# Mutating a minibinder against an Acidisoma lipoyl-binding domain-containing protein

Target sequence, possibly a single domain of the protein: MDIELVMPVLGEEMEEGQMRTWVKSEGDAVEQGEVIAIISTPKLDMDLECPATGFLKTILVDEDETAAIGAVLAIIETEDEDDAEREAPEQDDEA

Starting minibinder, 92 residues: SERAARAMYMRALMQLAAMIIKVAFGDDEEGQRRMLQRFEAAMRQKNLSAAELSERIEQLVQLRRAVKREYGGDKEAYQRALREMLERFIAQ

Predicted starting complex, target first:
């Protein structure tokens, strides 16, 4: 299952941040809570922690690029197949 | 679900396209708008699955990086190469 890594809330009145450093590369294994990037803000640099265990699949926002809060920074491939039980039936898209 | 995943990947793909288009067209805001509309229409017309949209994102990321690596030192060549890459990407 793929999940989106998004730009987190950066603090009071900050609407965007700059991708300063990717600590991990595409294809690398990542663990929940592990620092995988550093975001630059006017007040300080922030560690960006991985939200799930899996693999860093695709980086959408490269170093030195700026992204707004909520923008997709990367896609993480997880092995969490348990989330599929809510939508296991084949007809769930009929509504 | 498949529908939710397709929506997620389509938003990510459009975000990435908008970023590339802004660079490719610079101050030409009308050109940016027209290309983004064409890009979105082309992607929706293809009726891509979630898996196919995910592959398209990865492909576009790699194509942008290749163009930057080869032309990034020459702003006008870089912009032209990005526009040509976008045209080919939309057409496939």
């Amino acid at each position: 299952m793929d999940i989106e890594l998004v730009m987190p809330v950066l603090g009071e009145e900050m609407e965007e941040g700059q991708m300063r450093t990717w600590v991990k590369s595409e294809g690398d294994a990542v663990e929940q809570g592990e620092v995988i990037a550093i975001i630059s803000t006017p007040k300080l640099d922030m560690d960006l922690e991985c939200p799930a265990t899996g693999f860093l699949k695709t980086i959408l926002v490269d170093e030195d690029e700026t992204a707004a809060i909520g923008a997709v920074l990367a896609i993480i491939e997880t092995e969490d197949e348990d989330d599929a039980e809510r939508e296991a039936p084949e007809q769930d898209d009929e509504a | 679900s498949e529908r939710a995943a397709r929506a997620m990947y389509m938003r990510a793909l459009m975000q990435l396209a908008a970023m590339i288009i802004k660079v490719a067209f610079g101050d030409d805001e009308e050109g940016q708008r027209r290309m983004l509309q064409r890009f979105e229409a082309a992607m929706r017309q293809k009726n891509l699955s979630a898996a196919e949209l995910s592959e398209r994102i990865e492909q576009l990321v790699q194509l942008r990086r290749a163009v930057k690596r080869e032309y990034g030192g020459d702003k006008e060549a870089y912009q032209r190469a990005l526009r040509e890459m976008l045209e080919r990407f939309i057409a496939q």

The site lay across the target's strands and adjoining loops. It combined hydrophobic residues (Leu60, Val61, Ala71, Val72, Ile75) with acidic ones (Asp2, Glu4, Glu26, Asp62, Glu65), and the binder met it with helices 1 and 3. All structures and outcomes were computed, not measured in an assay.

In each round, a script mutated the reference, meaning the best binder so far, beginning with the starting design.

## Round 1

The first variant combined p.Gln15Ile, p.Glu58Leu and p.Arg64Tyr. On binder helix 1, Gln15 had rested against target Ala71 and hydrogen-bonded to the Val72 backbone. On helix 3, Glu58 had grazed target Lys57 and Thr58, and Arg64 had formed a salt bridge with target Glu65.

Taken together, the mutations appeared to strongly disfavor predicted binding and were dropped. The variant could not be placed reliably on the target. Losing both polar interactions may have been responsible, but no mutation was isolated.

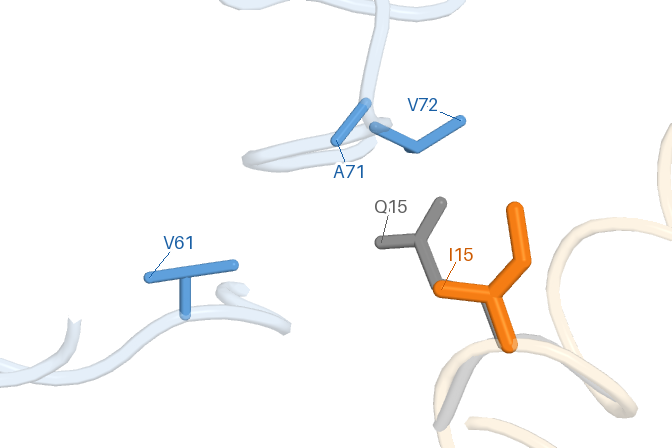
The p.Gln15Ile variant laid onto the reference pose near target Val61, Ala71 and Val72, with the old side chain gray, the new one orange and target residues blue. These views use one predicted model apiece and draw its polar contacts as dashes; the text goes by what most predictions agree on, which may be fewer bonds.

## Round 2

The mutation p.Ala12Tyr enlarged a helix 1 residue that had only brushed target Glu4, Leu60 and Val72.

Its effect on predicted binding was about neutral, and the reference stayed. Tyr12 hydrogen-bonded to target Glu4 and lay against Glu4, Leu60, Val72 and Ile75. Binder Met19, Arg65 and Lys68 gained contacts, but binder Met8 and Tyr9 lost some packing. The large ring may have cost its neighbors as much as it contributed.

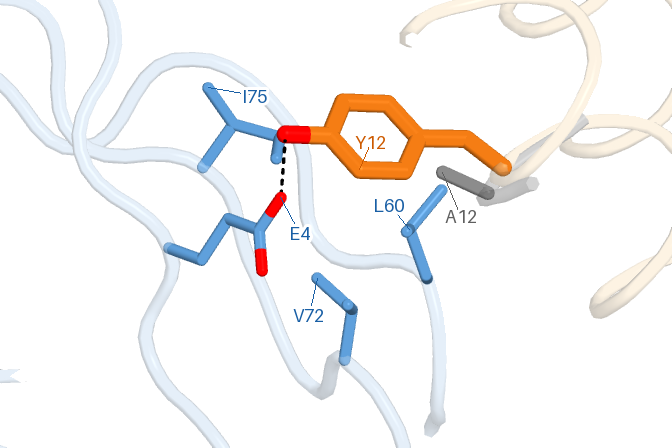
The p.Ala12Tyr mutation among target Glu4, Leu60, Val72 and Ile75.

## Round 3

This round joined p.Leu16Phe on helix 1 with p.Ile57Ser and p.Arg65Lys on helix 3. Leu16 had just reached target Leu60, and Ile57 had covered target Leu60 and Ile75. Arg65 had made salt bridges with target Glu26 and Asp62 and a hydrogen bond to the Ile59 backbone.

Computed against the reference, the outcome was strongly negative for binding, and the set was discarded. No dependable pose emerged. Serine offers little hydrophobic surface and lysine bridges fewer partners than arginine, so either change could have contributed.

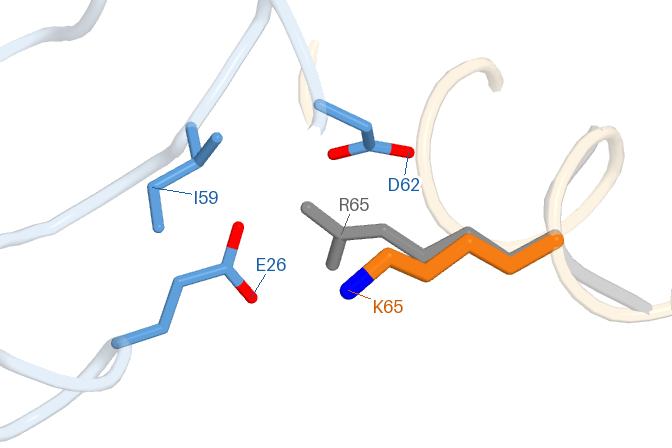
The p.Arg65Lys variant laid onto the reference pose beside target Glu26, Ile59 and Asp62.

## Round 4

The mutation p.Glu58Val replaced the helix 3 glutamate that had skimmed target Lys57 and Thr58.

What it did was boost predicted binding, and the variant became the reference. Val58 made only marginal contact with target Thr58, while binder Met19 settled against target Val61. The local contacts explained little, although shedding a negative charge near an acidic surface may have helped.

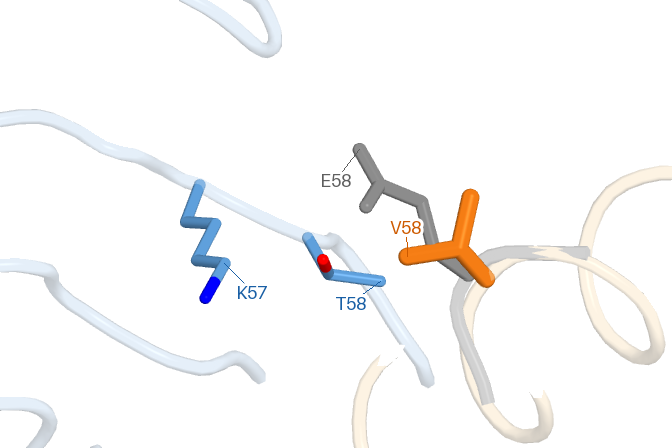
The p.Glu58Val mutation beside target Lys57 and Thr58.

## Round 5

Helix 1 received p.Met8Tyr, p.Tyr9Phe and p.Gln15Asn. Met8 had lain across target Asp2 and Glu4. Tyr9 had hydrogen-bonded to target Asp2 and packed against it and Ile75. Gln15 had contacted target Ala71 and Val72, bonding to the latter's backbone.

As a group, these appeared to weaken modelled binding greatly and were not kept. The binding geometry was uncertain. Phenylalanine lacks the hydroxyl and asparagine has a shorter reach, so both hydrogen bonds may have suffered.

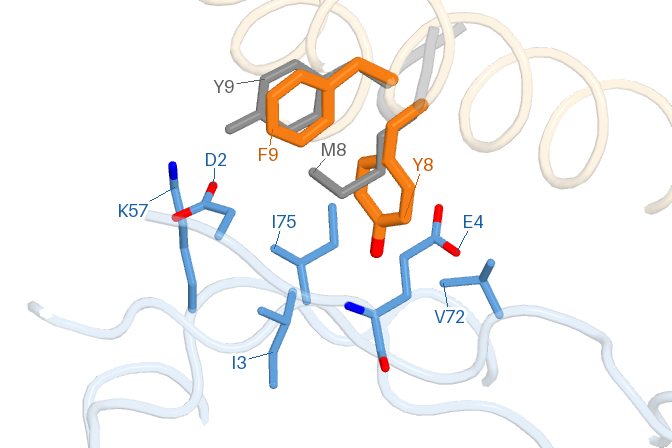
The variant with p.Met8Tyr and p.Tyr9Phe overlaid on the reference pose, with target Asp2, Ile3, Glu4, Lys57, Val72 and Ile75.

## Round 6

The mutation p.Ala12Glu put a carboxylate where alanine had lightly touched target Glu4 and Leu60.

The effect on predicted binding was a large reduction, so alanine stayed. Glu12 pressed against target Glu4 and Ile75, and binder Met8 lost its packing against target Asp2. Repulsion between the new carboxylate and nearby target Glu4 was the likely cause.

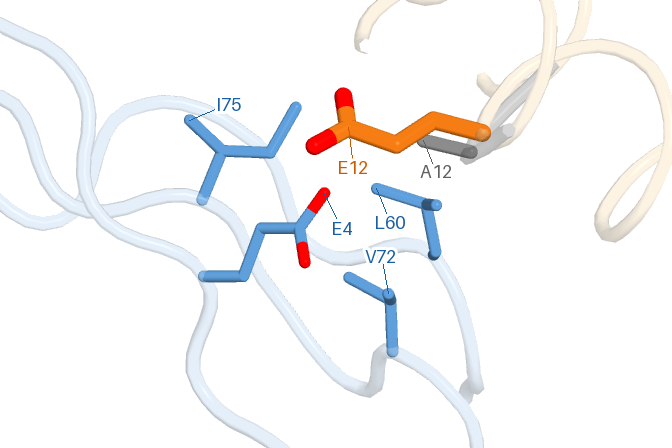
The p.Ala12Glu mutation among target Glu4, Leu60, Val72 and Ile75.

## Round 7

Next came p.Ser1Val, p.Met8Tyr and p.Tyr9His. Ser1, in the binder's terminal loop, had grazed target Asp93. Met8 had contacted target Asp2 and Glu4, and Tyr9 target Asp2 and Ile75.

The computed outcome for binding was sharply negative, leaving the reference unchanged. With no trustworthy pose, new contacts could not be assigned. As in round 5, disturbing binder positions 8 and 9 was a plausible but unseparated cause.

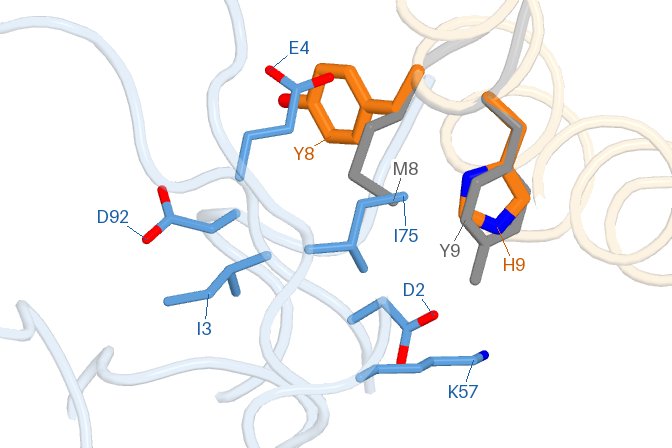
The variant with p.Met8Tyr and p.Tyr9His overlaid on the reference pose, with target Asp2, Ile3, Glu4, Lys57, Ile75 and Asp92.

## Round 8

The mutations p.Met8Arg, p.Gln15Val and p.Met19Leu ran along helix 1. Met8 had leaned on target Asp2 and Glu4, Gln15 on target Ala71 and Val72, and Met19 on target Val61.

What the set did was cut predicted binding severely, and it was dropped. No convincing complex was obtained. Arginine might seem suited to the target's acids, but any benefit was hidden in a variant that also removed the hydrogen-bonding amide of binder Gln15.

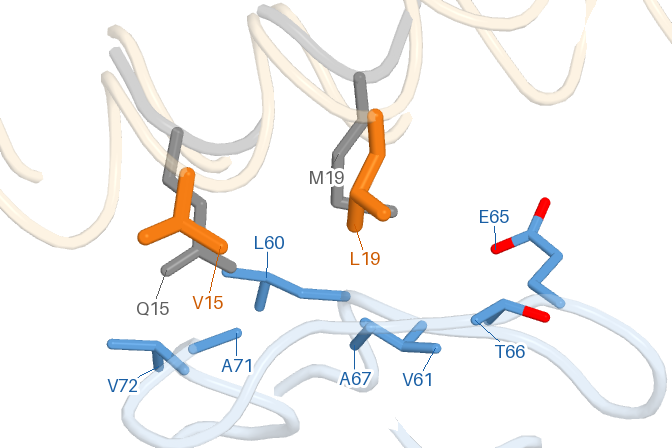
The p.Met19Leu and p.Gln15Val mutations with target Leu60, Val61, Glu65, Thr66, Ala67, Ala71 and Val72.

## Round 9

This variant carried p.Tyr9Arg, p.Gln15Ile and p.Arg64Tyr. The old side chains had made polar links to target Asp2, the Val72 backbone and Glu65, respectively.

Taken together, the changes appeared to disfavor predicted binding heavily, and the reference stood. The binder's placement was unresolved, perhaps because anchors on both helices had changed at once.

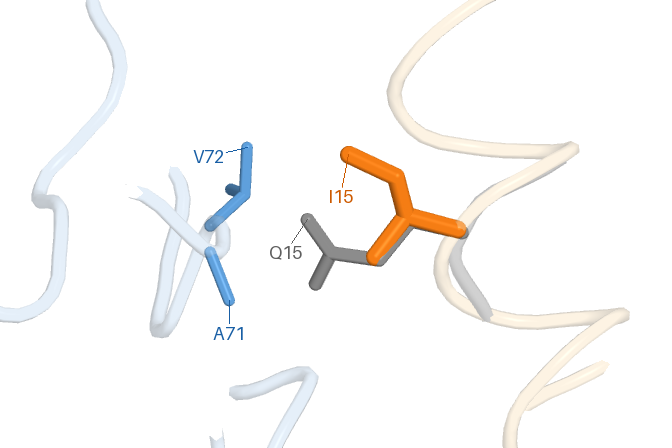
The p.Gln15Ile variant superimposed on the reference pose near target Ala71 and Val72.

## Round 10

The mutation p.Ala12Ile put a branched side chain on helix 1, where alanine had scarcely reached target Glu4 and Leu60.

Its effect on predicted binding was an improvement, and it joined p.Glu58Val in the reference. Ile12 nestled against target Leu60, Val72 and Ile75, although binder Ile57 lost its packing against target Leu60. Tyrosine had reached the same patch without benefit, suggesting that isoleucine's particular shape mattered.

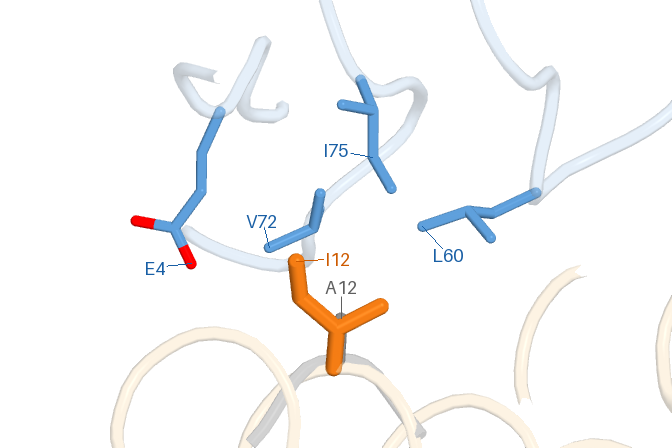
The p.Ala12Ile mutation among target Glu4, Leu60, Val72 and Ile75.

## Round 11

The mutation p.Arg11Tyr replaced a helix 1 arginine that had formed a salt bridge with target Glu4.

Computed against the reference, the outcome was negative for binding, and arginine was retained. Tyr11 rested on target Val72 instead. That packing apparently did not repay the lost charge pair.

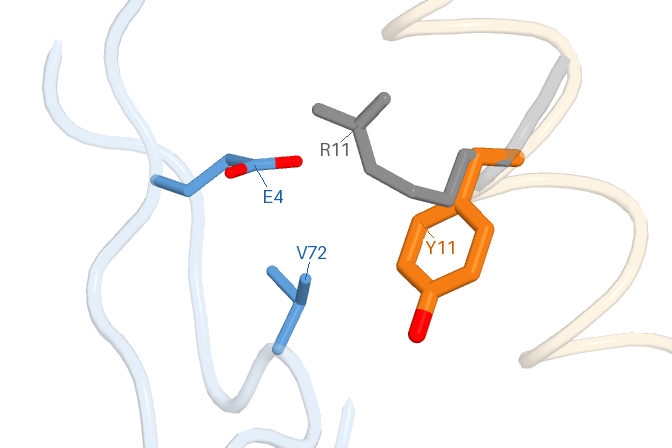
The p.Arg11Tyr mutation near target Glu4 and Val72.

## Round 12

The mutation p.Ile12Leu swapped in an isomer of the residue that had sat against target Leu60, Val72 and Ile75.

What it did was greatly reduce modelled binding, so isoleucine stayed. Leu12 still met target Val72 and Ile75 but no longer packed against Leu60. Leucine branches one carbon farther from the backbone, which probably spoiled the fit despite its similar size and hydrophobicity.

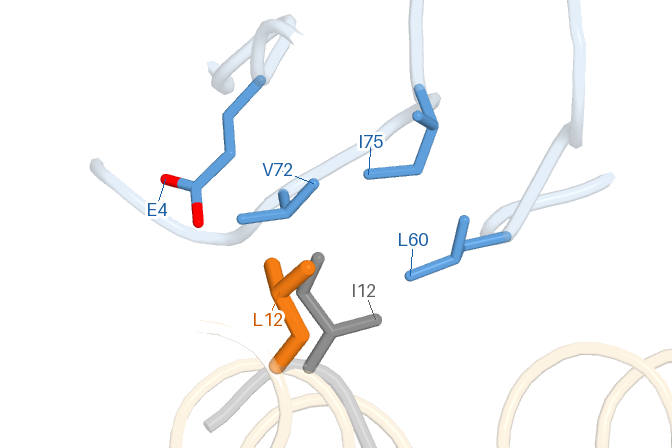
The p.Ile12Leu mutation among target Glu4, Leu60, Val72 and Ile75.

## Round 13

This round combined p.Met8Tyr, p.Gln15Ile and p.Arg65His. Met8 had covered target Asp2 and Glu4, Gln15 had engaged target Ala71 and Val72, and Arg65 had linked target Glu26, Asp62 and the Ile59 backbone.

Collectively, the mutations appeared highly unfavorable for predicted binding and were discarded. No reliable arrangement was found. Histidine, short and mostly neutral, was unlikely to preserve arginine's network, though its share of the loss was unknown.

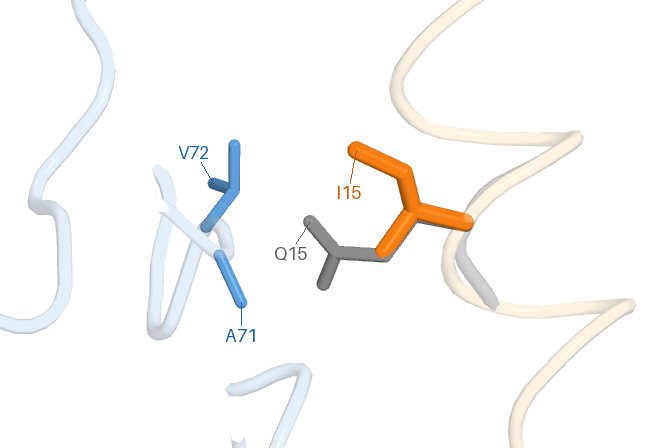
The p.Gln15Ile variant laid onto the reference pose beside target Ala71 and Val72.

## Round 14

The mutations were p.Tyr9Phe, p.Gln37Glu and p.Arg64Ser. Tyr9 had packed against and hydrogen-bonded to target Asp2, while Gln37 on helix 2 had no persistent target contact. Arg64 had bonded to the target's Leu60 backbone and paired with Glu65.

The effect on computed binding was a large reduction, and none was kept. Phe9 stayed against target Asp2 without the hydrogen bond, and neither Glu37 nor Ser64 held a contact. Binder Ile12 gained packing against target Glu4. The polar links lost at positions 9 and 64 were the likeliest causes.

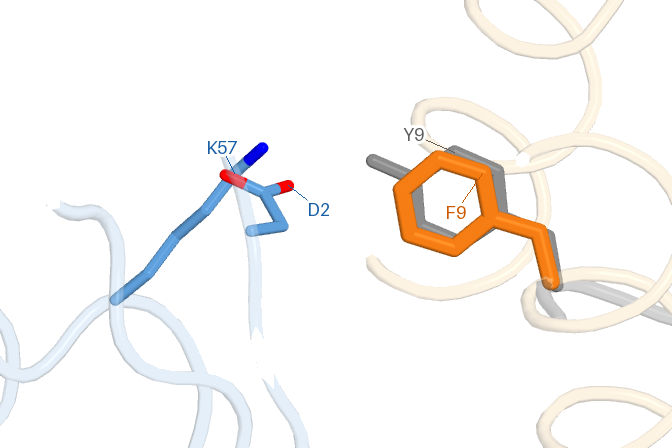
The p.Tyr9Phe mutation beside target Asp2 and Lys57.

## Round 15

Here p.Met10Phe and p.Glu29Arg accompanied p.Arg64Ser. Met10 on helix 1 and Glu29 on helix 2 had made no lasting target contact, whereas Arg64 had held target Glu65 and the Leu60 backbone.

The computed outcome was negative for binding, and the reference remained. None of the new residues engaged the target steadily. Binder Lys68 took up a salt bridge with target Glu65, and binder Ile12 met target Glu4. The mutation shared with round 14 cast suspicion on Ser64 without isolating it.

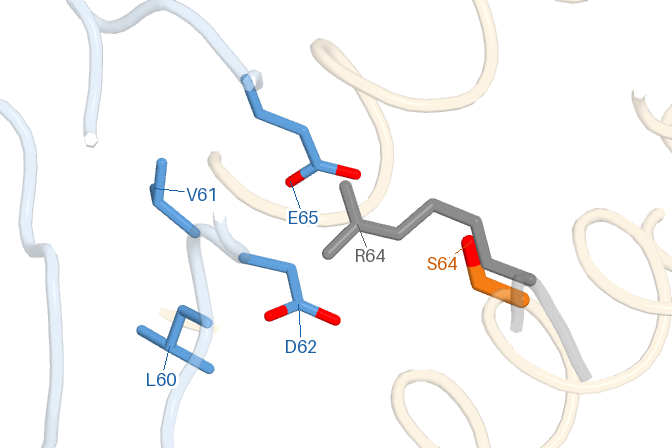
The p.Arg64Ser mutation near target Leu60, Val61, Asp62 and Glu65.

## Round 16

This variant combined p.Ala7Glu, p.Ser54Leu and p.Arg64Lys. Ala7 on helix 1 had lacked a steady partner, Ser54 on helix 3 had brushed target Lys57, and Arg64 had held target Glu65 and the Leu60 backbone.

What the combination did was raise predicted binding, and all three mutations entered the reference. Lys64 preserved both interactions, added a salt bridge with target Asp62 and packed against Glu65. Leu54 grazed target Asp2, Lys57 and Ile75, while Glu7 found no partner. Binder Val61 gained packing against target Leu60, as did binder Arg65 against target Asp62. Lysine's wider network was a plausible explanation, but the gain belonged to the set.

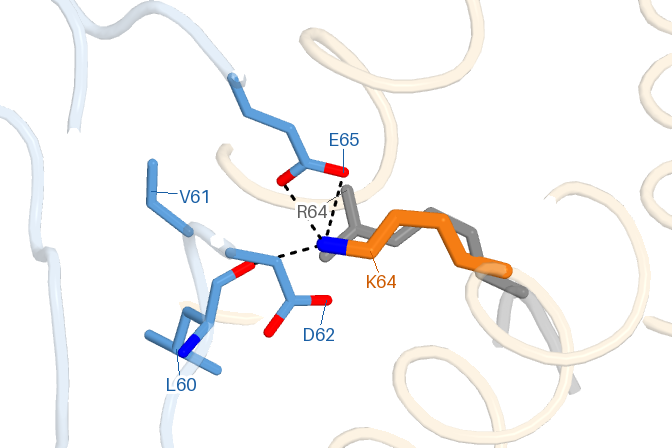
The p.Arg64Lys mutation near target Leu60, Val61, Asp62 and Glu65.

## Round 17

The mutation p.Lys64Asn placed an amide where lysine had joined target Asp62, Glu65 and the Leu60 backbone.

Taken on its own, it appeared to strongly disfavor predicted binding, and lysine stayed. Asn64 held no stable target contact, and the packing just gained by binder Val61 and Arg65 disappeared. Binder Lys68 paired with target Glu65 but evidently could not compensate. Position 64 therefore seemed to need a long, positive side chain.

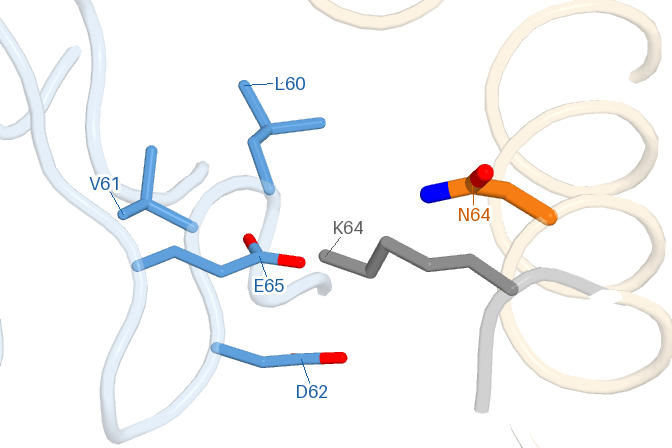
The p.Lys64Asn mutation near target Leu60, Val61, Asp62 and Glu65.

## The final design

The best design came from round 16, with predicted binding far better than at the start. It carried p.Ala7Glu, p.Ala12Ile, p.Ser54Leu, p.Glu58Val and p.Arg64Lys, and its interface was modelled with confidence.

Final sequence: SERAAREMYMRILMQLAAMIIKVAFGDDEEGQRRMLQRFEAAMRQKNLSAAELLERIVQLVQLKRAVKREYGGDKEAYQRALREMLERFIAQ

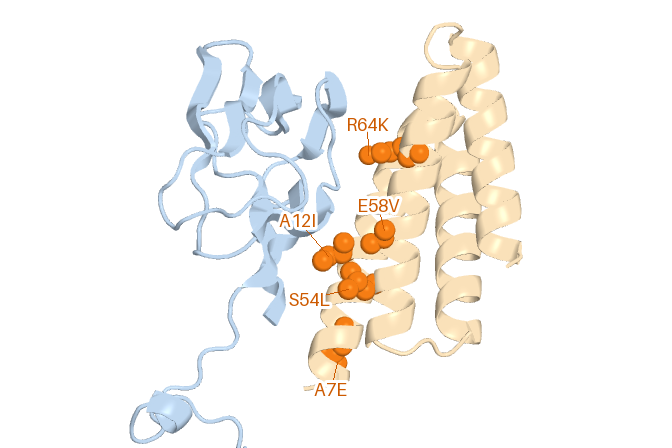
The final complex, with the target pale blue, the binder pale orange and side chains that differ from the start as orange spheres.

## What the predictions favored

The predictions favored a closely fitted hydrophobic contact flanked by positive charges. At binder position 12, isoleucine best suited target Leu60, Val72 and Ile75. Long cationic side chains suited the acids: binder Arg11 at target Glu4, binder Lys64 at target Asp62 and Glu65, and binder Arg65 at target Glu26 and Asp62. At the edge, valine was preferred to glutamate at binder position 58.

The favored interface also kept hydrogen bonds from binder Tyr9 to target Asp2 and from binder Gln15 to the target's Val72 backbone, with nonpolar packing from binder Met8, Met19 and Val61. Support for these and for Arg65 was less direct, since none was mutated alone.

Among binder changes, the predictions argued against glutamate or even leucine at position 12, tyrosine at 11, short neutral residues at 64, and the tested combinations that replaced Met8, Tyr9, Gln15 or Arg65.